Engineer: The target is a bacterial restriction endonuclease, possibly one domain of it, and the binder is an 88-residue minibinder.
Target sequence: MKKEWDKTQDWFWEGNIQEKIANYMEITEGFKVTEKANTESKKQGPDIKGEKDGKYRIVAIKGYPSDKYTANFPGGKKGEKKRTNPNTQARHWFSEALVEILLRKCSDPNIEIALGFPYFKVYENLVERITWLRSKVGISCYFVKEAGEVIYLHSD
Starting binder, our first reference: NEEEEEEVDKLFDVIMIIFDRIEEILENIDEEDEEVFEESLELKIVKNKEKFKKFLLKILTLEDFEKLRNFFKDELKILLDDEEDDDD

Analyst: Structures and binding verdicts alike are computed from predicted interfaces; nothing here is measured.

Engineer: The first trial is F71D/L68V/D85N/D88Y, with two swaps in helix 4 and two in the C-terminal tail. Should this combination be avoided?

Analyst: Yes, predicted binding drops by a large margin, so the reference stays. In the reference, the binder's F71 packs against the target's F94, L126, R129 and I130, while L68 rests on W132 and L133. D85 only grazes N87, and D88 touches nothing steadily. The variant gives no binding arrangement the model trusts, so its new contacts can't be read. One likely factor is F71D, which puts a charge where an aromatic ring sat among largely greasy residues, but the four swaps aren't separated.

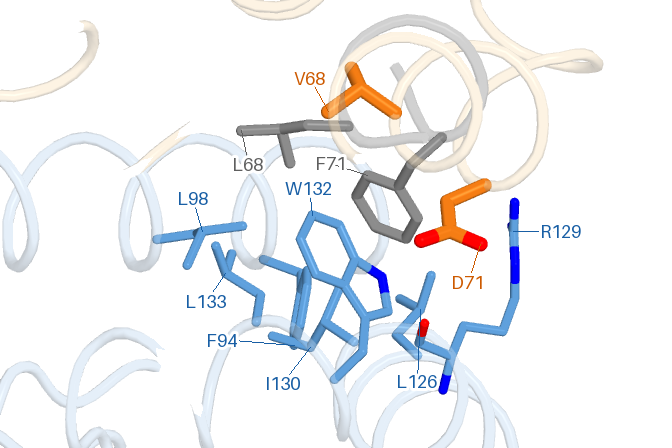
F71D and L68V, with the variant laid onto the earlier design's pose (old side chains gray, new ones orange, target residues blue), near the target's F94, L126, I130 and W132. Here and below, any dashes link polar atoms that lie close in one sampled model; the description keeps to bonds found in a majority of the models.

Engineer: Next is E35K/L41F/L68V/F71Y. E35 is in a loop, and L41 is in helix 3. Can I order it without worrying about losing binding?

Analyst: No, binding likely drops, and the predicted loss is large. The reference stays. E35 sits at the edge of the target's Q44 and K62, and L41 packs on E96 and E100. Again the model finds no dependable pose. Tyrosine keeps the ring at position 71 but adds a polar hydroxyl, which may suit that greasy pocket poorly. L68V is present again, so neither swap can be blamed alone.

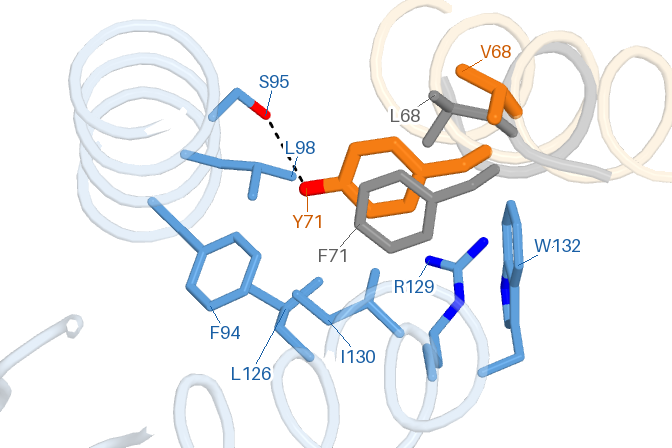
F71Y and L68V, near the target's F94, L126, R129, I130 and W132.

Engineer: Now D30Y/L41W/L60I/D88E. D30 and L60 are in loops. Relative to the reference, would it be expected to raise or reduce predicted binding?

Analyst: Reduce it, most likely, and by a lot in the predictions. The reference is unchanged. D30's side chain hydrogen-bonds to T70, both backbone and side chain, and forms a salt bridge with K82; Y30 keeps none of this. W41 loses E96 and E100, I60 trades L133 for K136, and position 88 is idle either way. The binder also shifts, costing F19 its contacts with S95 and E96. A plausible reason is that tyrosine lacks the negative charge that paired with K82.

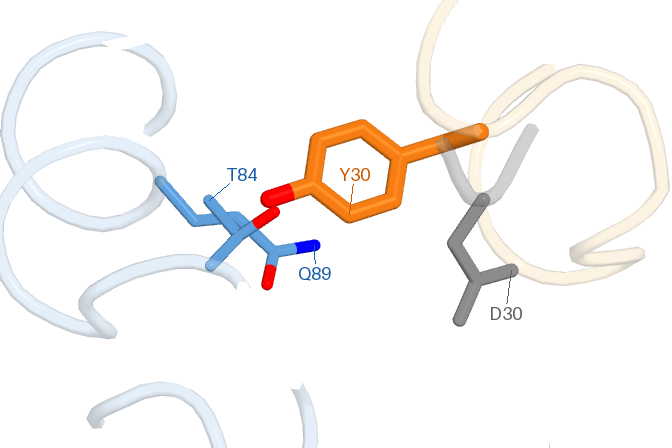
D30Y, with the old binder laid onto the new pose, near the target's T84 and Q89.

Engineer: The next trial is F19Q/E38I/E39T/I59Q, touching helix 1, a loop and helix 3. Explain how it changes predicted binding.

Analyst: It plainly erodes predicted binding, so the reference holds. F19 packs on the target's H92, S95, E96 and V99, but Q19 only brushes H92. Q59 keeps only faint contact with K136 and V137, where I59 packed. I38 loses Q44, and so does T39, whose predecessor held it through a backbone hydrogen bond. The pose moves, and L41 gaining V99 doesn't make up for the losses. Glutamine is probably too polar to replace the greasy side chains at 19 and 59.

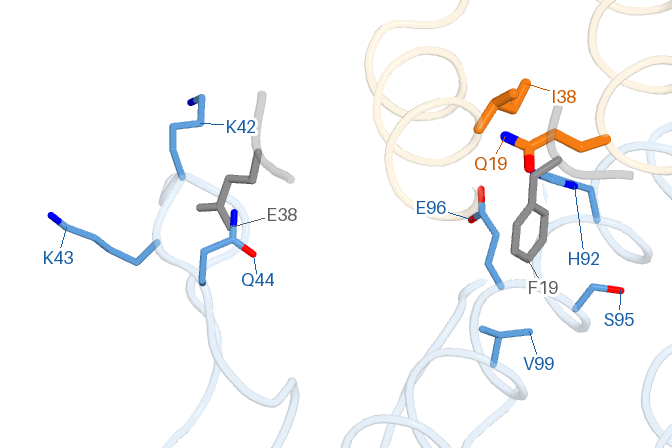
F19Q and E38I, near the target's Q44, H92, S95, E96 and V99.

Engineer: Then I15R/I22Y/E35I/L79N. I15 is in helix 1, I22 in the loop after it and L79 in helix 4. If it were built, would it be expected to beat the reference?

Analyst: Probably not; it is predicted to fall far short, and the reference remains. I15 packs on V99, and R15 has no steady contact. Y22 stays on H92, N79 gains H92, and I35 loses the weak touch E35 had. In the shifted pose, F19 gives up S95, E96 and V99, though D33 gains a salt bridge with K42. Arginine's charge is likely a poor match for greasy V99.

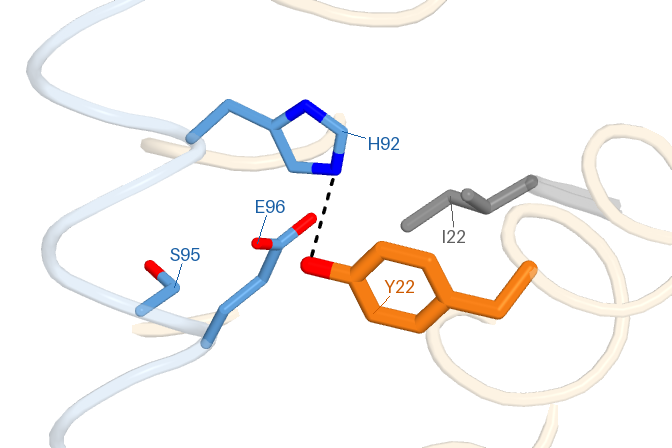
I22Y, with the old binder laid onto the new pose, near the target's H92, S95 and E96.

Engineer: E38V/E75K/E83L/D85E is next. E75 is in helix 4; the others are in loops. Should it be avoided?

Analyst: Not necessarily; it's predicted to be about neutral. With no gain, the reference isn't replaced. V38 still packs on the target's Q44. K75 gives up E75's salt bridges with R91 and R129 but packs on R91. Position 83 is idle before and after, and E85 loses a faint touch on N87. Putting a positive lysine near two arginines looks unfavorable, yet the overall result is even, and the contacts don't show what compensates.

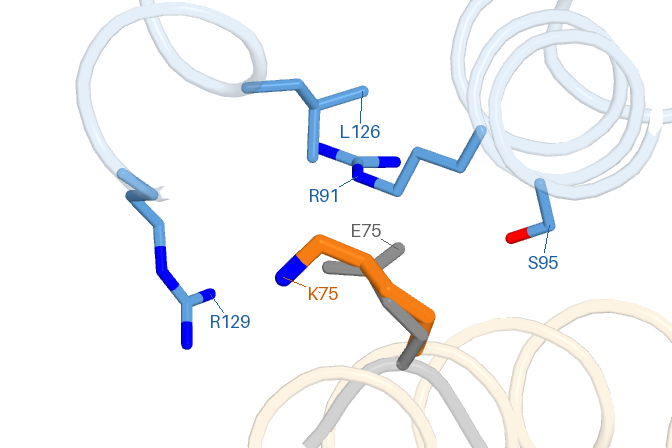
E75K, near the target's R91, S95, L126 and R129.

Engineer: What about F19L/F71T/E83K/D86G, with swaps in helix 1, helix 4 and the tail? Can I order it without worrying about losing binding?

Analyst: No, binding likely drops sharply by the predictions, and the reference stays. The model can't place this variant reliably. The swaps shrink two aromatic anchors: F19, over H92, S95, E96 and V99, and F71, over F94, L126, R129 and I130. E83 and D86 had no steady contact to lose. Lost bulk and greasy surface may explain the result, but the two anchors changed together.

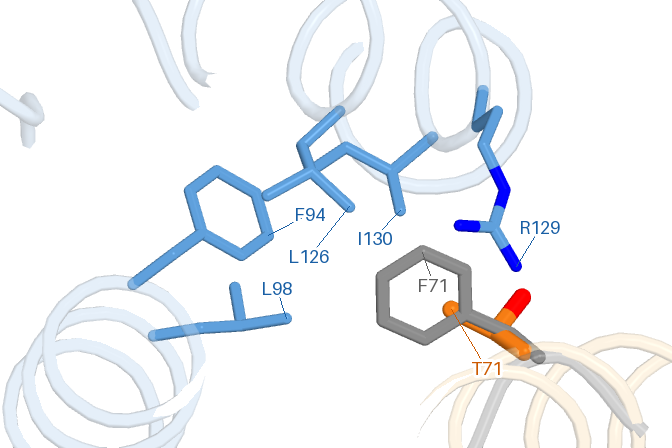
F71T, near the target's F94, L126, R129 and I130.

Engineer: Next, F37E/F52M/F72H/E83M. F37 is in a loop, F52 in helix 3 and F72 in helix 4. Is predicted binding likely to go up or down?

Analyst: Down, most likely, with a large predicted loss; the reference carries on. M52 keeps F52's packing on the target's L102, L103 and C106. H72 loses S95, and positions 37 and 83 are idle before and after. The whole pose differs, and these few contact changes don't explain why the drop is so big.

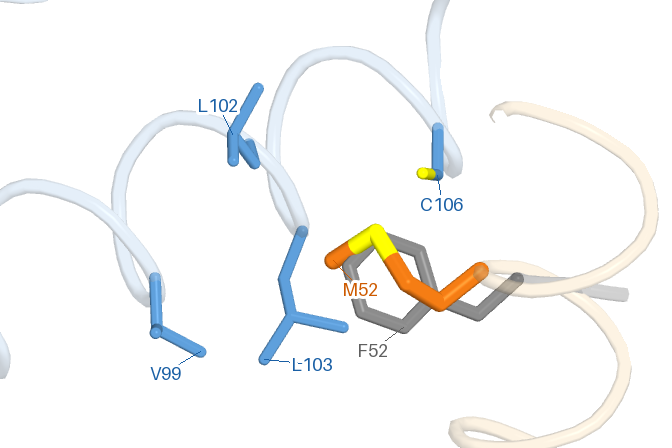
F52M, near the target's V99, L102, L103 and C106.

Engineer: Now E35R/I45Y/I59F/E75Y, with I45 in helix 3. How does it change predicted binding?

Analyst: It erodes it badly, according to the predictions, and the reference stands. Y45 loses I45's packing on V99. F59 keeps V137 but drops K136, and R35 loses its predecessor's light touch on Q44 and K62. Y75 swaps two salt bridges for packing on R91, H92 and S95. The pose shifts, and F19 comes away from S95 and E96. Tyrosine may simply be too bulky at 45, though the other swaps could share the cost.

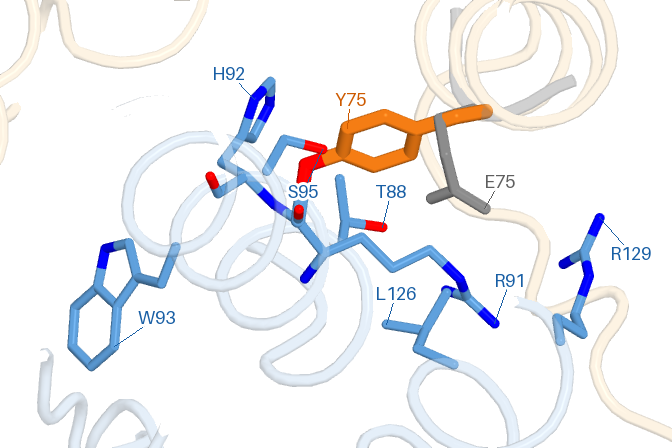
E75Y, near the target's R91, H92, S95 and R129.

Engineer: F19G/L26R/L68Y/D85N is next; L26 is in helix 2. Would the built variant be expected to beat the reference?

Analyst: Probably not; it is expected to fall far short, so nothing is carried forward. G19 has no steady contact. R26 forms a salt bridge with the target's E96, but it sits near positive K62 and gives up Q89 and H92. Y68 keeps W132 and L133, and N85 loses a marginal touch. D30 also loses K82 as the pose shifts. Glycine has no side chain to fill the space the ring at 19 occupied, a likely contributor.

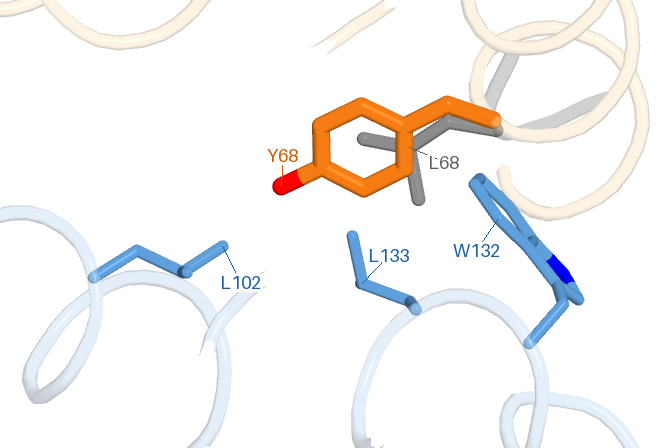
L68Y, near the target's L102, W132 and L133.

Engineer: Then F55L/D74A/E83Q/D85E, with F55 in helix 3 and D74 in helix 4. Should it be avoided?

Analyst: Yes, predicted binding drops, plainly though not drastically, and the reference stays. L55 still packs on the target's K105 and C106. A74 barely reaches R129, which D74 held by a salt bridge. Positions 83 and 85 offer no steady contact. Elsewhere, D30 loses K82 and K51 loses C106. Alanine carries no charge to pair with R129, which may account for part of the drop.

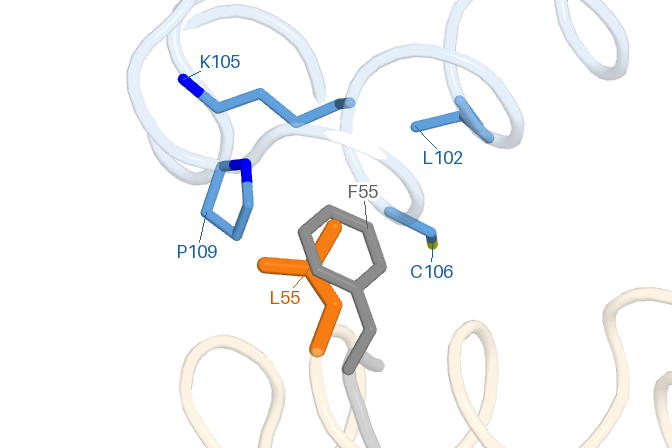
F55L, near the target's L102, K105 and C106.

Engineer: Next, I15L/F37Y/K67H/E75Q, with K67 in helix 4. Can I order it without worrying about losing binding?

Analyst: Yes, predicted binding improves, and this variant becomes the new reference. L15 still packs on V99, and H67 on W132. Y37 packs on the target's Q44 and hydrogen-bonds to K62, where F37 did nothing steady. Q75 replaces two salt bridges with a hydrogen bond to R91. E32 also gains N72. Tyrosine's polar hydroxyl, absent from phenylalanine, probably helps at 37, but the four swaps share the credit.

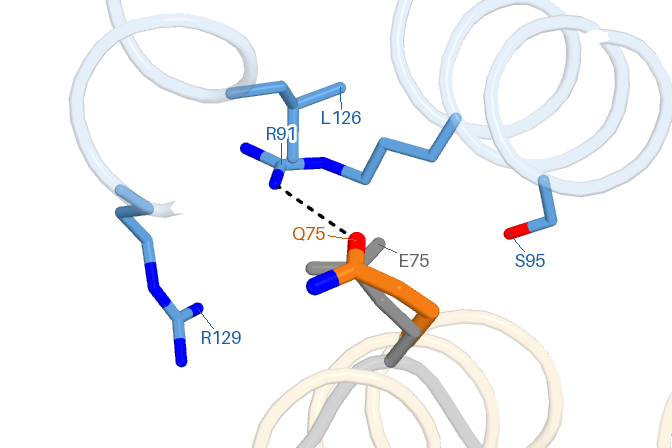
E75Q, near the target's R91, S95, L126 and R129.

Engineer: On that new reference, the trial is E35Y/H67K/D82K/D88N. H67K restores the starting residue. Would it be expected to raise or reduce predicted binding?

Analyst: Raise it, most likely, so it takes over as the reference. E35 had a salt bridge with the target's K62 but sat close to negative E14 and D47. Y35 hydrogen-bonds to E14 and packs on E14, K62 and W93. K67 keeps W132, K82 loses T88, and N88 makes only faint contact. I18 and D30 gain backbone hydrogen bonds to H92 and Q89, while D30's side chain gives up T70. Removing a negative charge beside E14 and D47 likely helps, though it isn't tested alone.

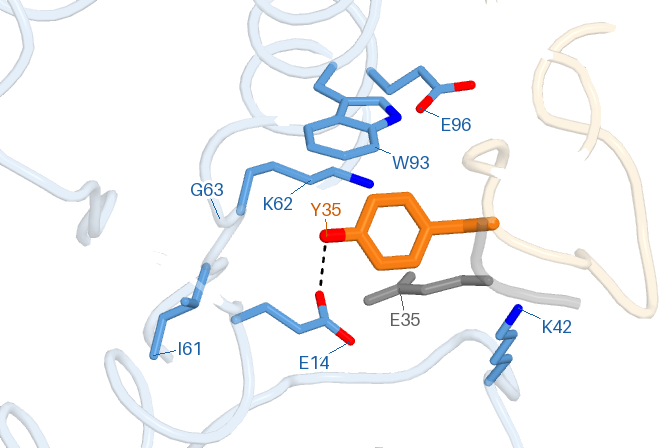
E35Y, near the target's E14, K62, W93 and E96.

Engineer: Now F19M/L41R/K44R/D74E, in helices 1, 3 and 4. How does it change predicted binding?

Analyst: It erodes it, with a large predicted loss, and the reference stays. M19 keeps V99 but loses S95 and E96. R41 gives up E96 and E100 and lands near K62. R44 loses K44's salt bridge with E100, while E74 keeps the one with R129. The pose shifts, and D30 loses K82. Repulsion between R41 and K62 is a reasonable suspect, but not an isolated one.

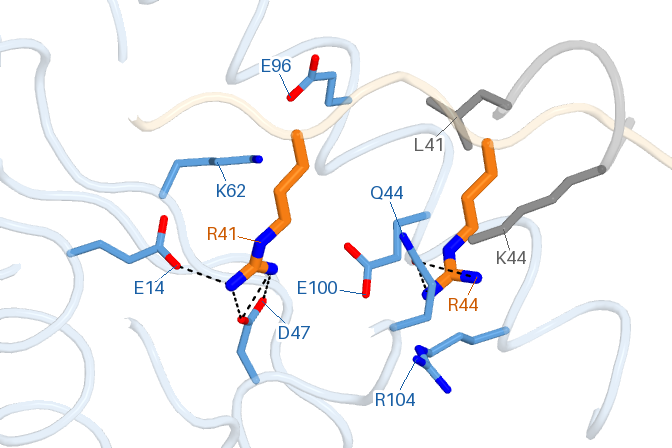
L41R and K44R, with the old binder laid onto the new pose, near the target's K62, E96 and E100.

Engineer: Next is F19W/E32L/D64S/D85L. D64 starts helix 4; E32 and D85 are in loops. Would it be expected to beat the reference if built?

Analyst: Probably not; the predictions put it far behind, and the reference is kept. No trustworthy pose emerges. In the reference, F19 packs on S95, E96 and V99, E32 on F73, D64 pairs with K136 and D85 with R91. S64 and L85 each remove a negative charge facing a positive target residue, which may contribute to the loss.

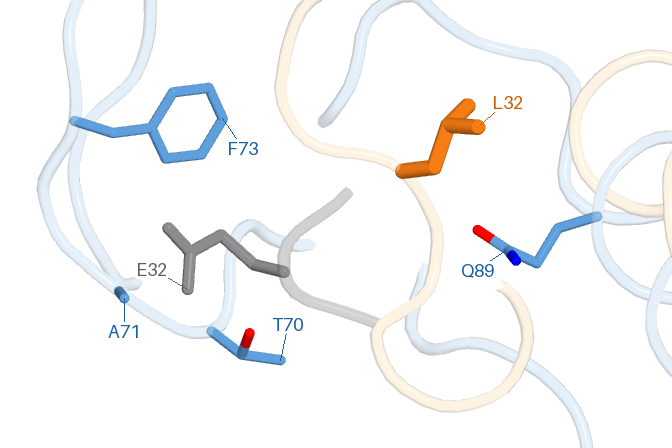
E32L, with the variant laid onto the earlier design's pose, near the target's T70, F73 and Q89.

Engineer: And L41I/I45T/K51R/F55L, all in helix 3. Should it be avoided?

Analyst: Yes, predicted binding drops heavily, and the reference is unchanged. I41 loses the target's E96 and E100, T45 trades V99 for a graze on L103, R51 loses C106, and L55 keeps C106 but not K105. The pose shifts, and I29 leaves Q89 and H92. Threonine is smaller and more polar than isoleucine, a likely weakness beside V99.

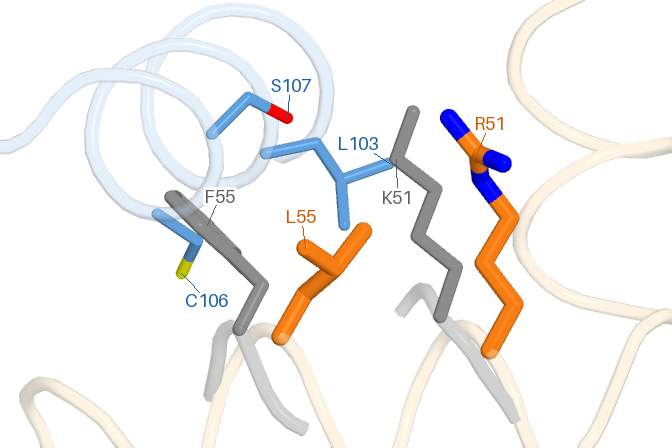
F55L and K51R, with the old binder laid onto the new pose, near the target's L103 and C106.

Engineer: So which design finishes on top?

Analyst: The E35Y/H67K/D82K/D88N variant, built on I15L/F37Y/K67H/E75Q, has the best predicted binding.
Final binder: NEEEEEEVDKLFDVLMIIFDRIEEILENIDEEDEYVYEESLELKIVKNKEKFKKFLLKILTLEDFEKLRNFFKDQLKILLDKEEDDDN

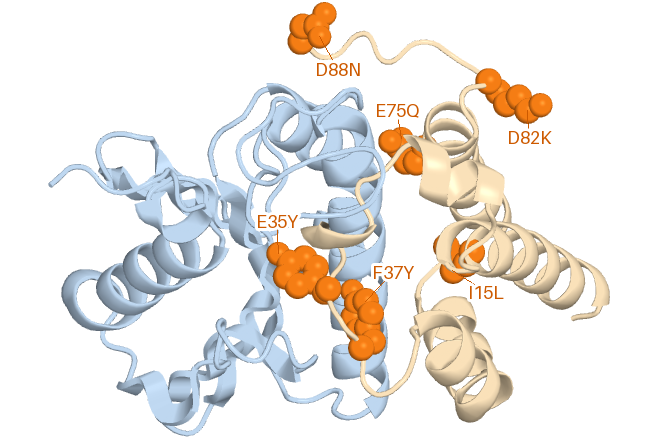
The whole final complex, with the target pale blue, the binder pale orange and the side chains that differ from the start as orange spheres.

Engineer: What does this target want from a binder?

Analyst: The predictions favor a greasy core. F19 belongs over S95, E96 and V99: glutamine, leucine, glycine, methionine and tryptophan all appear in losing combinations. F71 belongs among F94, L126, R129 and I130, where aspartate, tyrosine and threonine also lose. L15 and I45 suit V99, L41 suits E96 and E100, and F52 and F55 cover the stretch from L102 to C106. Leucine at 55 and methionine at 52 keep much of their contact, so their own cost is unclear.

Around that core, charge should be matched. Acids at 30, 64, 74 and 85 face K82, K136, R129 and R91. Tyrosines at 35 and 37 suit the mixed patch around E14, Q44 and K62. Position 75 is more tolerant: glutamine appears in a gain and lysine in an even result, though tyrosine appears in a loss.

What to avoid, then, is polar or charged side chains in the greasy core, positive charge beside K62, and losing the acids that face lysines and arginines. Most swaps were tested in groups, so these are leanings, not proven single effects.